Reading a helical minibinder for a bacterial Pal protein, one mutation at a time

The target is peptidoglycan-associated protein (Pal), a bacterial lipoprotein that helps tie the outer membrane to the cell wall. The structures and binding outcomes described here are all computed; nothing has been measured in a laboratory.

The target sequence, which may be one domain of the full protein: MKQEEGMKPAQPGAPVETAATSTEAGGSFVVNLDRIYFDFDKFDITAPSRETLAKDAGIIKANPGVKVVIEGHCDERGTSEYNLALGERRASAAKKYLVSLGVDESRLYTISYGEEKPADAGHNEAAWAKNRRVQYSQE

The starting binder, a minibinder of 76 residues: EEEEEEEGGESFERRRRRRKLKHFLRRAPSRFRNSIRRIRRALTNGSPGDAAFEIKITLRRFEVLVRAVAKEVERV

Predicted starting complex, target first:
């Protein structure tokens, strides 16, 4: 007997076995990296943040081909251009640390939003602490 | 986030903001030159996708910069 039943390898209708699934930014391969936080007017990577970034570095290395945008953010106090510069320092510090852990620099991009995109729009220390952060996006 | 001190009247504070903005803008040629250098490097050493991504993020950086500067100009 010949039972060429046939291994049904791939379904028609979707090139799901293509590399497209591995490059899609909104899909299941989106890396989930944790925010890190900063003290007022500082861009130093704190001890808790170093632990978080070490975990992030492992995740990034485990997902080759993913480009990561490191977003620097500030609370609202001060001028917009001052906070734009501070956000860039925060994003750059996070990038430098990830590179020191072996993440390929070519996969990491920085941007600063300064005070323009608060995580919490409140005008109090609880809100401001949430805004002094680095977070991530993929595009 | 910048430590703010209560100093003088509104005229003094407006002049202080104007000086800070002028200082920030004085560095604009250097920031522009560095952005161009990054794009050139991506075109030379990176894949086509890397270069396209660098250009896209550079445009976003400048959009944010212009918005922040415009906001401060309206205050001076």
């Amino acid at each position: 007997m010949k039972q060429e039943e046939g291994m049904k390898p791939a379904q028609p209708g979707a090139p799901v076995e293509t590399a497209a699934t591995s490059t899609e930014a909104g899909g299941s391969f989106v890396v989930n990296l944790d925010r890190i936080y900063f003290d007022f007017d500082k861009f130093d990577i704190t001890a808790p943040s170093r632990e978080t970034l070490a975990k992030d570095a492992g995740i990034i290395k485990a997902n080759p081909g993913v480009k990561v945008v490191i977003e620097g953010h500030c609370d609202e106090r001060g001028t917009s251009e001052y906070n734009l510069a501070l956000g860039e320092r925060r994003a750059s510090a996070a990038k430098k640390y990830l590179v020191s852990l072996g993440v390929d620099e070519s996969r990491l991009y920085t941007i600063s939003y300064g005070e323009e995109k608060p995580a919490d729009a409140g005008h109090n220390e609880a809100a401001w602490a949430k805004n002094r952060r680095v977070q991530y996006s993929q595009e | 986030e910048e430590e703010e001190e209560e100093e003088g009247g509104e005229s003094f504070e407006r002049r202080r903001r104007r000086r800070k903005l002028k200082h920030f803008l004085r560095r604009a040629p250097s920031r522009f030159r560095n952005s161009i250098r990054r794009i050139r490097r991506a075109l030379t050493n990176g894949s086509p996708g890397d270069a396209a991504f660098e250009i896209k993020i550079t445009l976003r950086r400048f959009e944010v910069l212009v918005r922040a500067v415009a906001k401060e100009v309206e205050r001076v």

The binder is a flexible start followed by two helices, and helix 2 does most of the work. Its Phe53, Ile57, Arg60, Arg61 and Val64 run along target strand residues Val69, Tyr109 and Ile111 and loop residue Tyr113. Asp50, Lys56, Arg60 and Lys71 form salt bridges with target Lys67, Glu139 and Glu116. Further along, binder Ala68 and Glu72 meet target helix residues Leu84 and Ser80, while Phe24 of helix 1 rests on Glu81. At the far end, binder Glu1 and Glu2 hold a separate patch around target Arg77 and Arg90. Each mutant below is compared with the incumbent, the best design so far.

1. Does binding survive Glu1→His, at the very start of the binder's loop, intact?

Result: No, it is predicted to weaken, so the incumbent stays. Glu1 has a salt bridge with target Arg90, and its side chain hydrogen-bonds to the backbone of Asp41 and Asp75. His1 has no steady target contact, the pose shifts, and neighboring Glu2 loses its hold on Arg77 and Tyr82. Losing a full negative charge beside an arginine probably matters here.

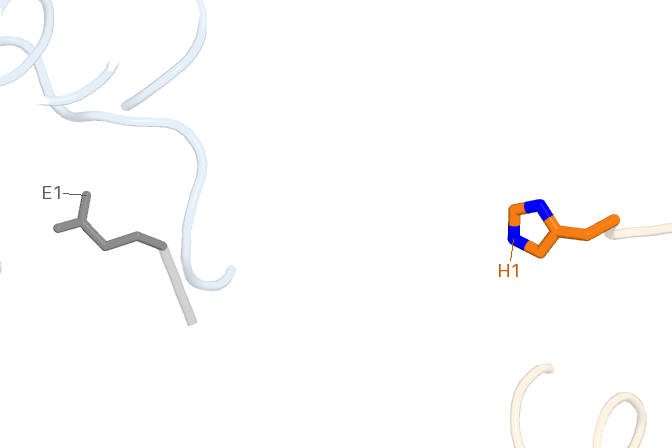
Glu1→His in close-up, with the old side chain gray and the new one orange; target residues would be blue, but none is close enough to be drawn. Only one of the repeated predictions is pictured each time, with dashes for its possible hydrogen bonds; a bond that most other predictions lack is treated as absent in the text.

2. Would the Phe24→Arg mutant, changed in helix 1, bind the target weaker than the incumbent, or stronger?

Result: Weaker, most likely, and by a large predicted margin; Phe24 is kept. Phe24 packs against target Glu81. Arg24 still does, and adds a salt bridge to the same residue, so on charge alone it looks attractive. The new bridge evidently doesn't compensate in the model, perhaps because this spot favors a bulky aromatic ring. Glu72 also loses some of its contacts with target Thr79 and Ser80.

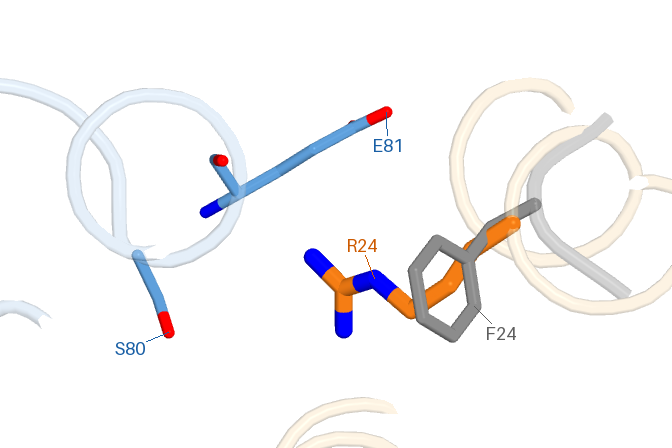
Phe24→Arg in close-up, with target residues Ser80 and Glu81.

3. With Gly49→Tyr, near the start of helix 2, would the binder hold onto the target more firmly?

Result: No, less firmly, according to the prediction, and the incumbent is unchanged. Gly49 has only a marginal contact with target Lys67, whereas Tyr49 packs against it properly. Phe24 also picks up target Leu84. The one listed drawback is binder Arg38 coming near target Lys95, a like charge. The contacts don't really explain the loss, which is a reminder that more contact is not always better binding.

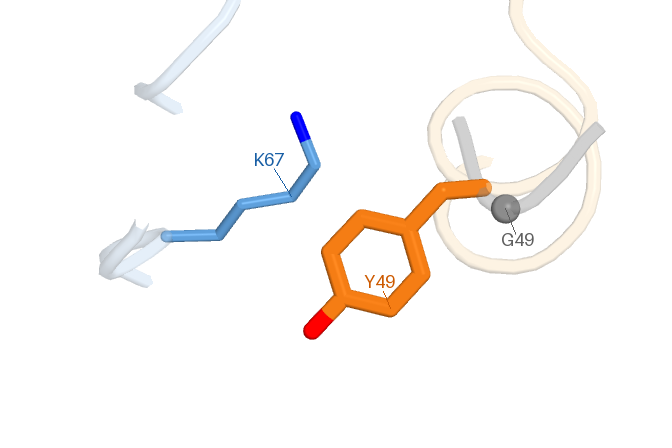
Gly49→Tyr in close-up, with target residue Lys67.

4. Claim: the Glu1→Ile mutant and the incumbent bind the target about equally. True or false?

Result: False; the mutant is predicted to bind worse, and Glu1 stays. As with histidine, the salt bridge to target Arg90 and the hydrogen bonds around Asp41 and Asp75 disappear, and Ile1 finds no steady contact in their place. Isoleucine is greasy and uncharged, so it probably cannot replace what glutamate offers an arginine.

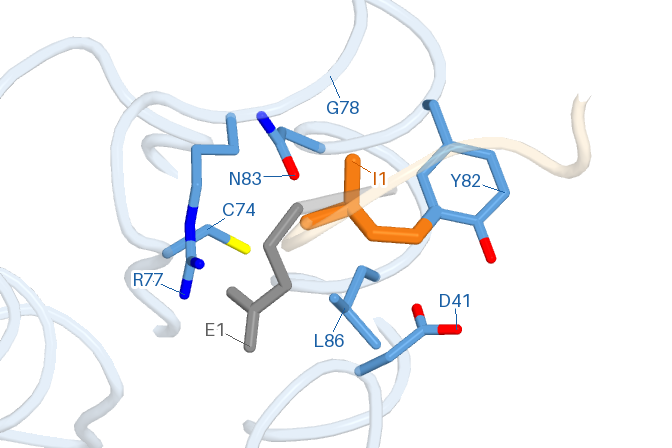
Glu1→Ile in close-up, with target residues Asp41, Cys74, Arg77, Gly78, Tyr82, Asn83 and Leu86.

5. Does binding survive Glu72→Leu, near the end of helix 2, intact?

Result: No, it weakens by a large predicted margin, and the incumbent carries on. Glu72 hydrogen-bonds to both the side chain and the backbone of target Ser80, and packs on Thr79. It also sits near two like charges, target Glu81 and Glu115, so removing its charge might seem helpful. Yet Leu72 only grazes Glu81, and the pose shifts. A likely reason is that leucine cannot hydrogen-bond to the serine through its side chain.

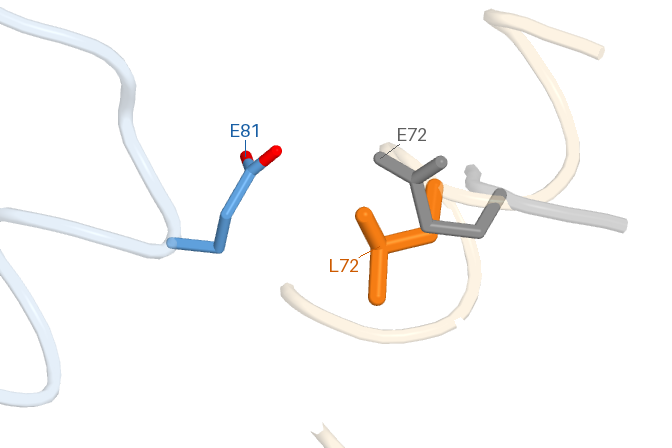
Glu72→Leu in close-up, with target residue Glu81.

6. Would the Glu1→Phe mutant bind the target weaker than the incumbent, or stronger?

Result: Weaker, most likely, so Glu1 remains. Phe1 makes no steady contact with the target, and Glu2 again lets go of Arg77 and Tyr82. New packing by Phe24 on target Leu84 and by Lys56 on Glu139 doesn't make up for it in the prediction. Histidine, isoleucine and phenylalanine differ in size and shape, but all lack glutamate's negative charge, the probable common thread.

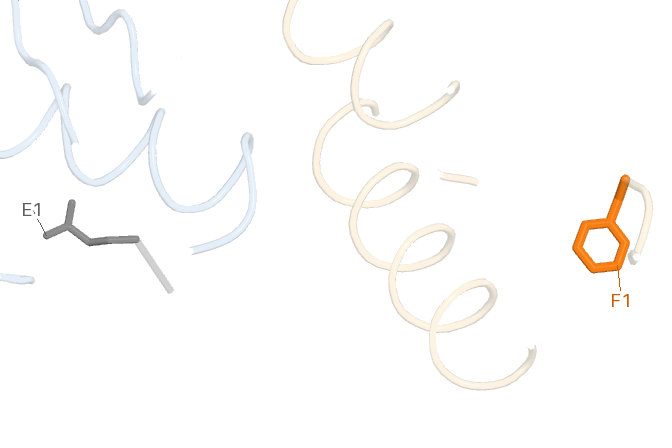
Glu1→Phe in close-up; no target residue is close enough to be drawn.

7. With Glu54→His, in the first half of helix 2, would the binder keep a firmer grip on the target?

Result: No, a less firm one, by prediction, and the incumbent stands. Both Glu54 and His54 pack on target Tyr109, so the local contact looks much the same. The changes lie elsewhere: Lys56 loses its salt bridge with target Glu139, and Glu1 and Glu72 each lose a contact, while Arg60 gains a hydrogen bond to Tyr113. Those losses may contribute, but the contacts give no clear cause.

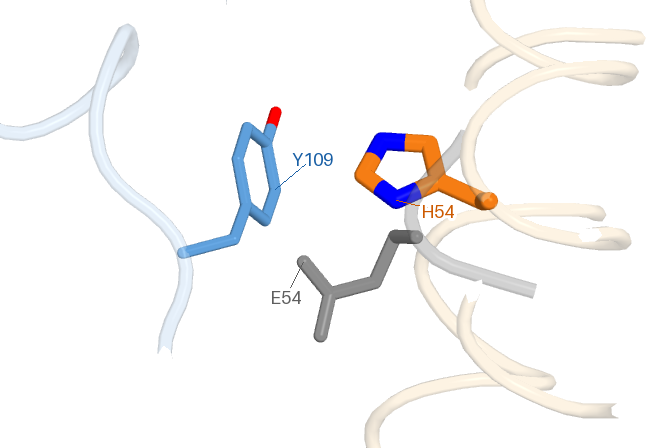
Glu54→His in close-up, with target residue Tyr109.

8. Claim: the Arg61→Pro mutant and the incumbent bind the target about equally. True or false?

Result: False; the mutant is predicted to bind far worse, and Arg61 is retained. Arg61 packs on target Ile111, and its side chain hydrogen-bonds to the backbone of Thr110. With proline, the model can't settle on a trustworthy way for the two proteins to dock, so there are no new contacts to interpret. Proline is a well-known helix breaker, and position 61 lies in the middle of the main binding helix, which probably accounts for the damage.

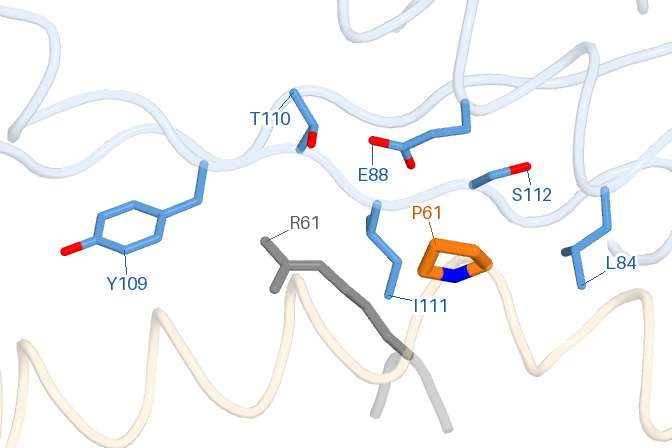
Arg61→Pro in close-up, with target residues Leu84, Glu88, Tyr109, Thr110, Ile111 and Ser112.

9. Does binding survive Phe24→Ser intact?

Result: No, it weakens, with a large predicted drop, and the incumbent keeps Phe24. Ser24 still touches target Glu81, but it is small and polar and offers far less surface than phenylalanine. Glu72 also loses its hydrogen bond to the Ser80 side chain. Arginine is long and serine short, yet both fare badly, which fits the idea that a large greasy group is wanted here.

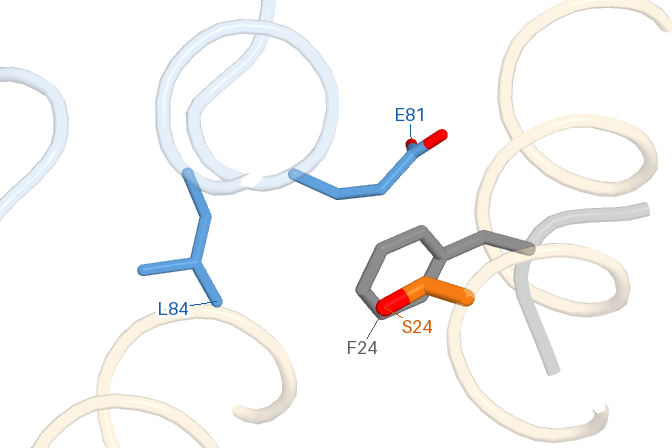
Phe24→Ser in close-up, with target residues Glu81 and Leu84.

10. Would the Glu2→Leu mutant, changed in the opening loop, bind the target weaker than the incumbent, or stronger?

Result: Weaker, most likely; Glu2 stays. Glu2 pairs backbone to backbone with target Arg77 and packs on Tyr82, and Leu2 keeps neither contact. Glu1 next door also loses its hydrogen bond to the backbone of Asp75. Swapping a negative side chain for a greasy one near an arginine may loosen this end of the binder.

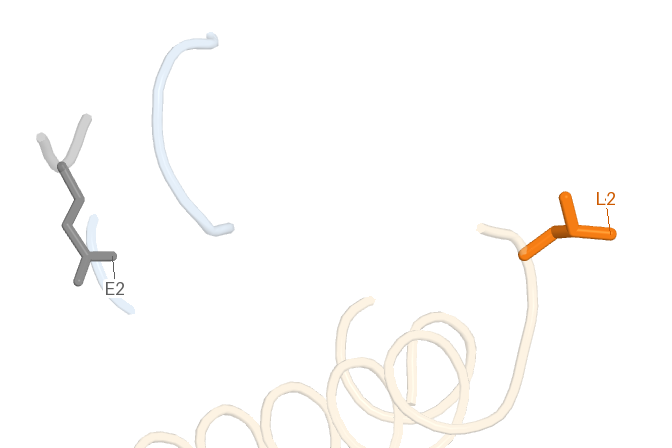
Glu2→Leu in close-up; no target residue is close enough to be drawn.

11. With Arg60→Phe, midway along helix 2, would the binder hold the target more tightly?

Result: No, much less tightly, the model predicts, so the incumbent is untouched. Arg60 packs on target Ile111 and forms a salt bridge with Glu139. Phe60 could in principle suit the isoleucine, but it has no charge to offer the glutamate, a plausible reason for the loss. The predicted docking is also too uncertain for its contacts to be read.

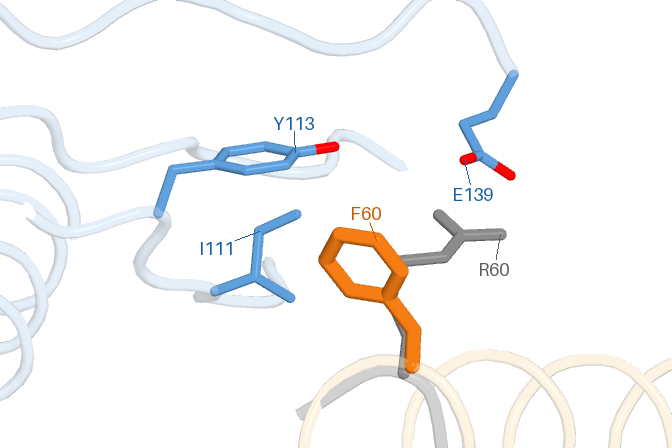
Arg60→Phe in close-up, with target residues Ile111, Tyr113 and Glu139.

12. Claim: the Arg60→Asn mutant and the incumbent bind the target about equally. True or false?

Result: False; the mutant is predicted to bind worse, and Arg60 is kept. Asn60 is polar but short and neutral. It makes only slight contact with target Ile111 and Tyr113, and the salt bridge to Glu139 is gone. Neither a greasy nor a polar neutral replacement works, which again points to the positive charge.

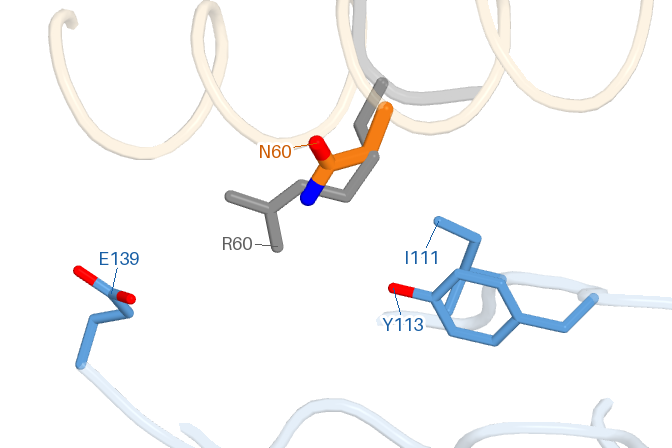
Arg60→Asn in close-up, with target residues Ile111, Tyr113 and Glu139.

13. Does binding survive Phe24→Leu intact?

Result: No, it is predicted to weaken, though less severely than with arginine or serine, and Phe24 stays. Leu24 still packs on target Glu81, but Glu72 loses its contacts with Thr79 and Ser80. Leucine is greasy like phenylalanine but smaller and not aromatic, which may be why it is the mildest of the three losses.

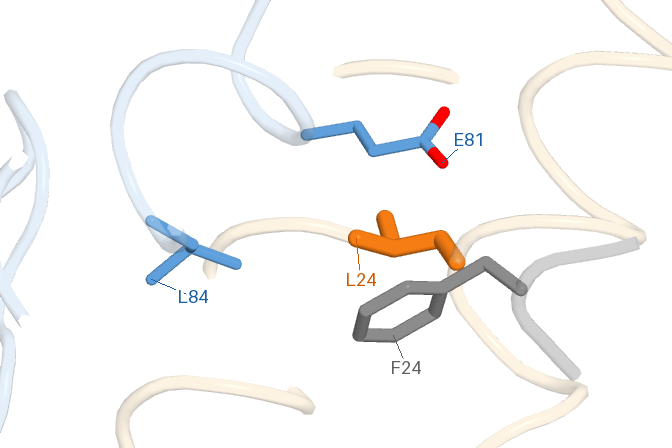
Phe24→Leu in close-up, with target residues Glu81 and Leu84.

14. Would the Ala68→Ile mutant, changed in the second half of helix 2, bind the target weaker than the incumbent, or stronger?

Result: Stronger, most likely, and this mutant becomes the incumbent. Ala68 reaches only target Leu84, while Ile68 packs on Leu84, Ser80 and Glu116. The larger greasy side chain probably covers more of the surface. Phe24 now also reaches Leu84, and Arg60 gains a salt bridge with Glu71. Glu1 loses some contacts around Phe40 and Asp41, so that end seems less critical than it first appears.

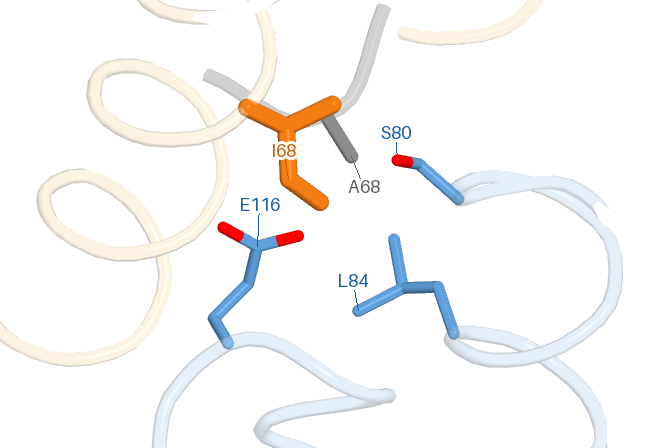
Ala68→Ile in close-up, with target residues Ser80, Leu84 and Glu116.

15. With Ile68→Tyr, made on the new incumbent, would the binder grip the target more firmly still?

Result: No, less firmly, by prediction, and Ile68 stays. Tyr68 packs on target Ser80, Glu81 and Leu84 but gives up Glu116. The pose shifts, Phe24 loses both Glu81 and Leu84, and Arg67 loses a hydrogen bond to the backbone of Glu116. Tyrosine may simply be too bulky here.

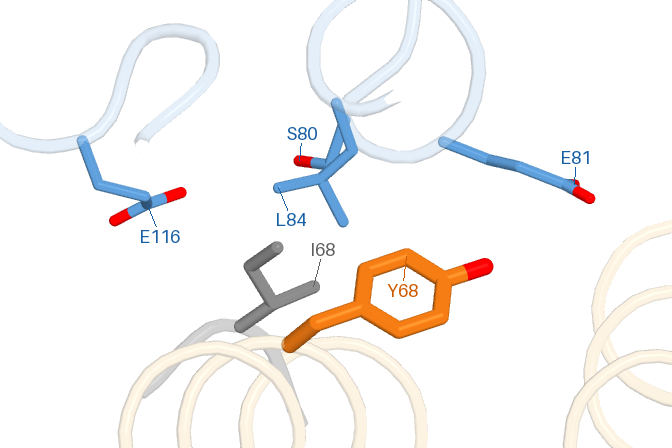
Ile68→Tyr in close-up, with target residues Ser80, Glu81, Leu84 and Glu116.

16. Claim: the Phe53→Ile mutant, changed in helix 2, and the incumbent bind the target about equally. True or false?

Result: False; the mutant is predicted to bind better, and it becomes the incumbent. Ile53 keeps Phe53's packing on target Lys67, Tyr109 and Glu139 but loses Val69. Meanwhile Asp50 gains a hydrogen bond to Tyr109, and Lys71 a salt bridge with Glu115. A smaller side chain may let these neighbors settle better, though the contacts can't prove it.

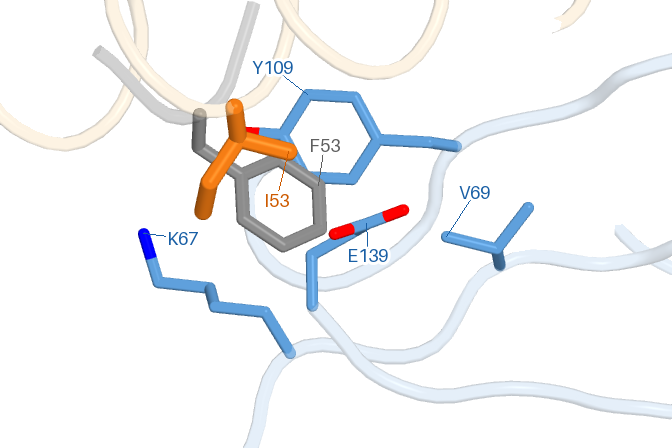
Phe53→Ile in close-up, with target residues Lys67, Val69, Tyr109 and Glu139.

The best design overall carries Ala68→Ile + Phe53→Ile, and is predicted to bind far better than the starting binder: EEEEEEEGGESFERRRRRRKLKHFLRRAPSRFRNSIRRIRRALTNGSPGDAAIEIKITLRRFEVLVRIVAKEVERV

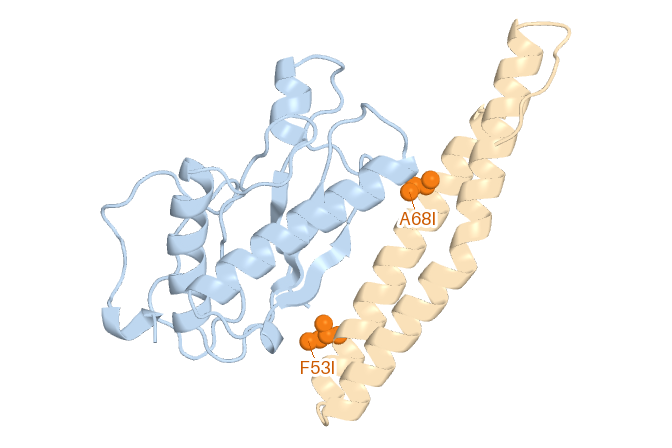
The whole final complex, with the target pale blue, the binder pale orange, and the side chains that differ from the start shown as orange spheres.

What this target wants from a binder

The predictions favor a helix laid along target residues Tyr109, Ile111 and Tyr113, with greasy side chains between charged ones. Position 68 wants a mid-sized greasy residue: isoleucine beats both the smaller alanine and the bulkier tyrosine. At position 53, isoleucine beats phenylalanine. Position 24 is different, since phenylalanine outperforms leucine, serine and arginine.

Charge matters around the edges. Position 60 favors arginine, which faces target Glu139 and, in the final design, Glu71 too; neutral replacements lose. Asp50 and Lys71 also pair with opposite charges on the target, though neither was varied. Glutamate at position 72 outperforms leucine, probably through its hydrogen bonds to Ser80 in the starting design.

The binder's first two residues call for more caution. Every replacement of Glu1 or Glu2 was predicted to hurt, yet the final design shows no steady contact from either, so their value there is unclear.

The predictions advise against proline in the middle of helix 2, against giving up arginine at position 60, and against assuming that an added contact helps. Tyrosine at 49 and arginine at 24 each gained one and still lost. Most of these mutants were tested before the two improvements were in place, so their effects could differ in the final design.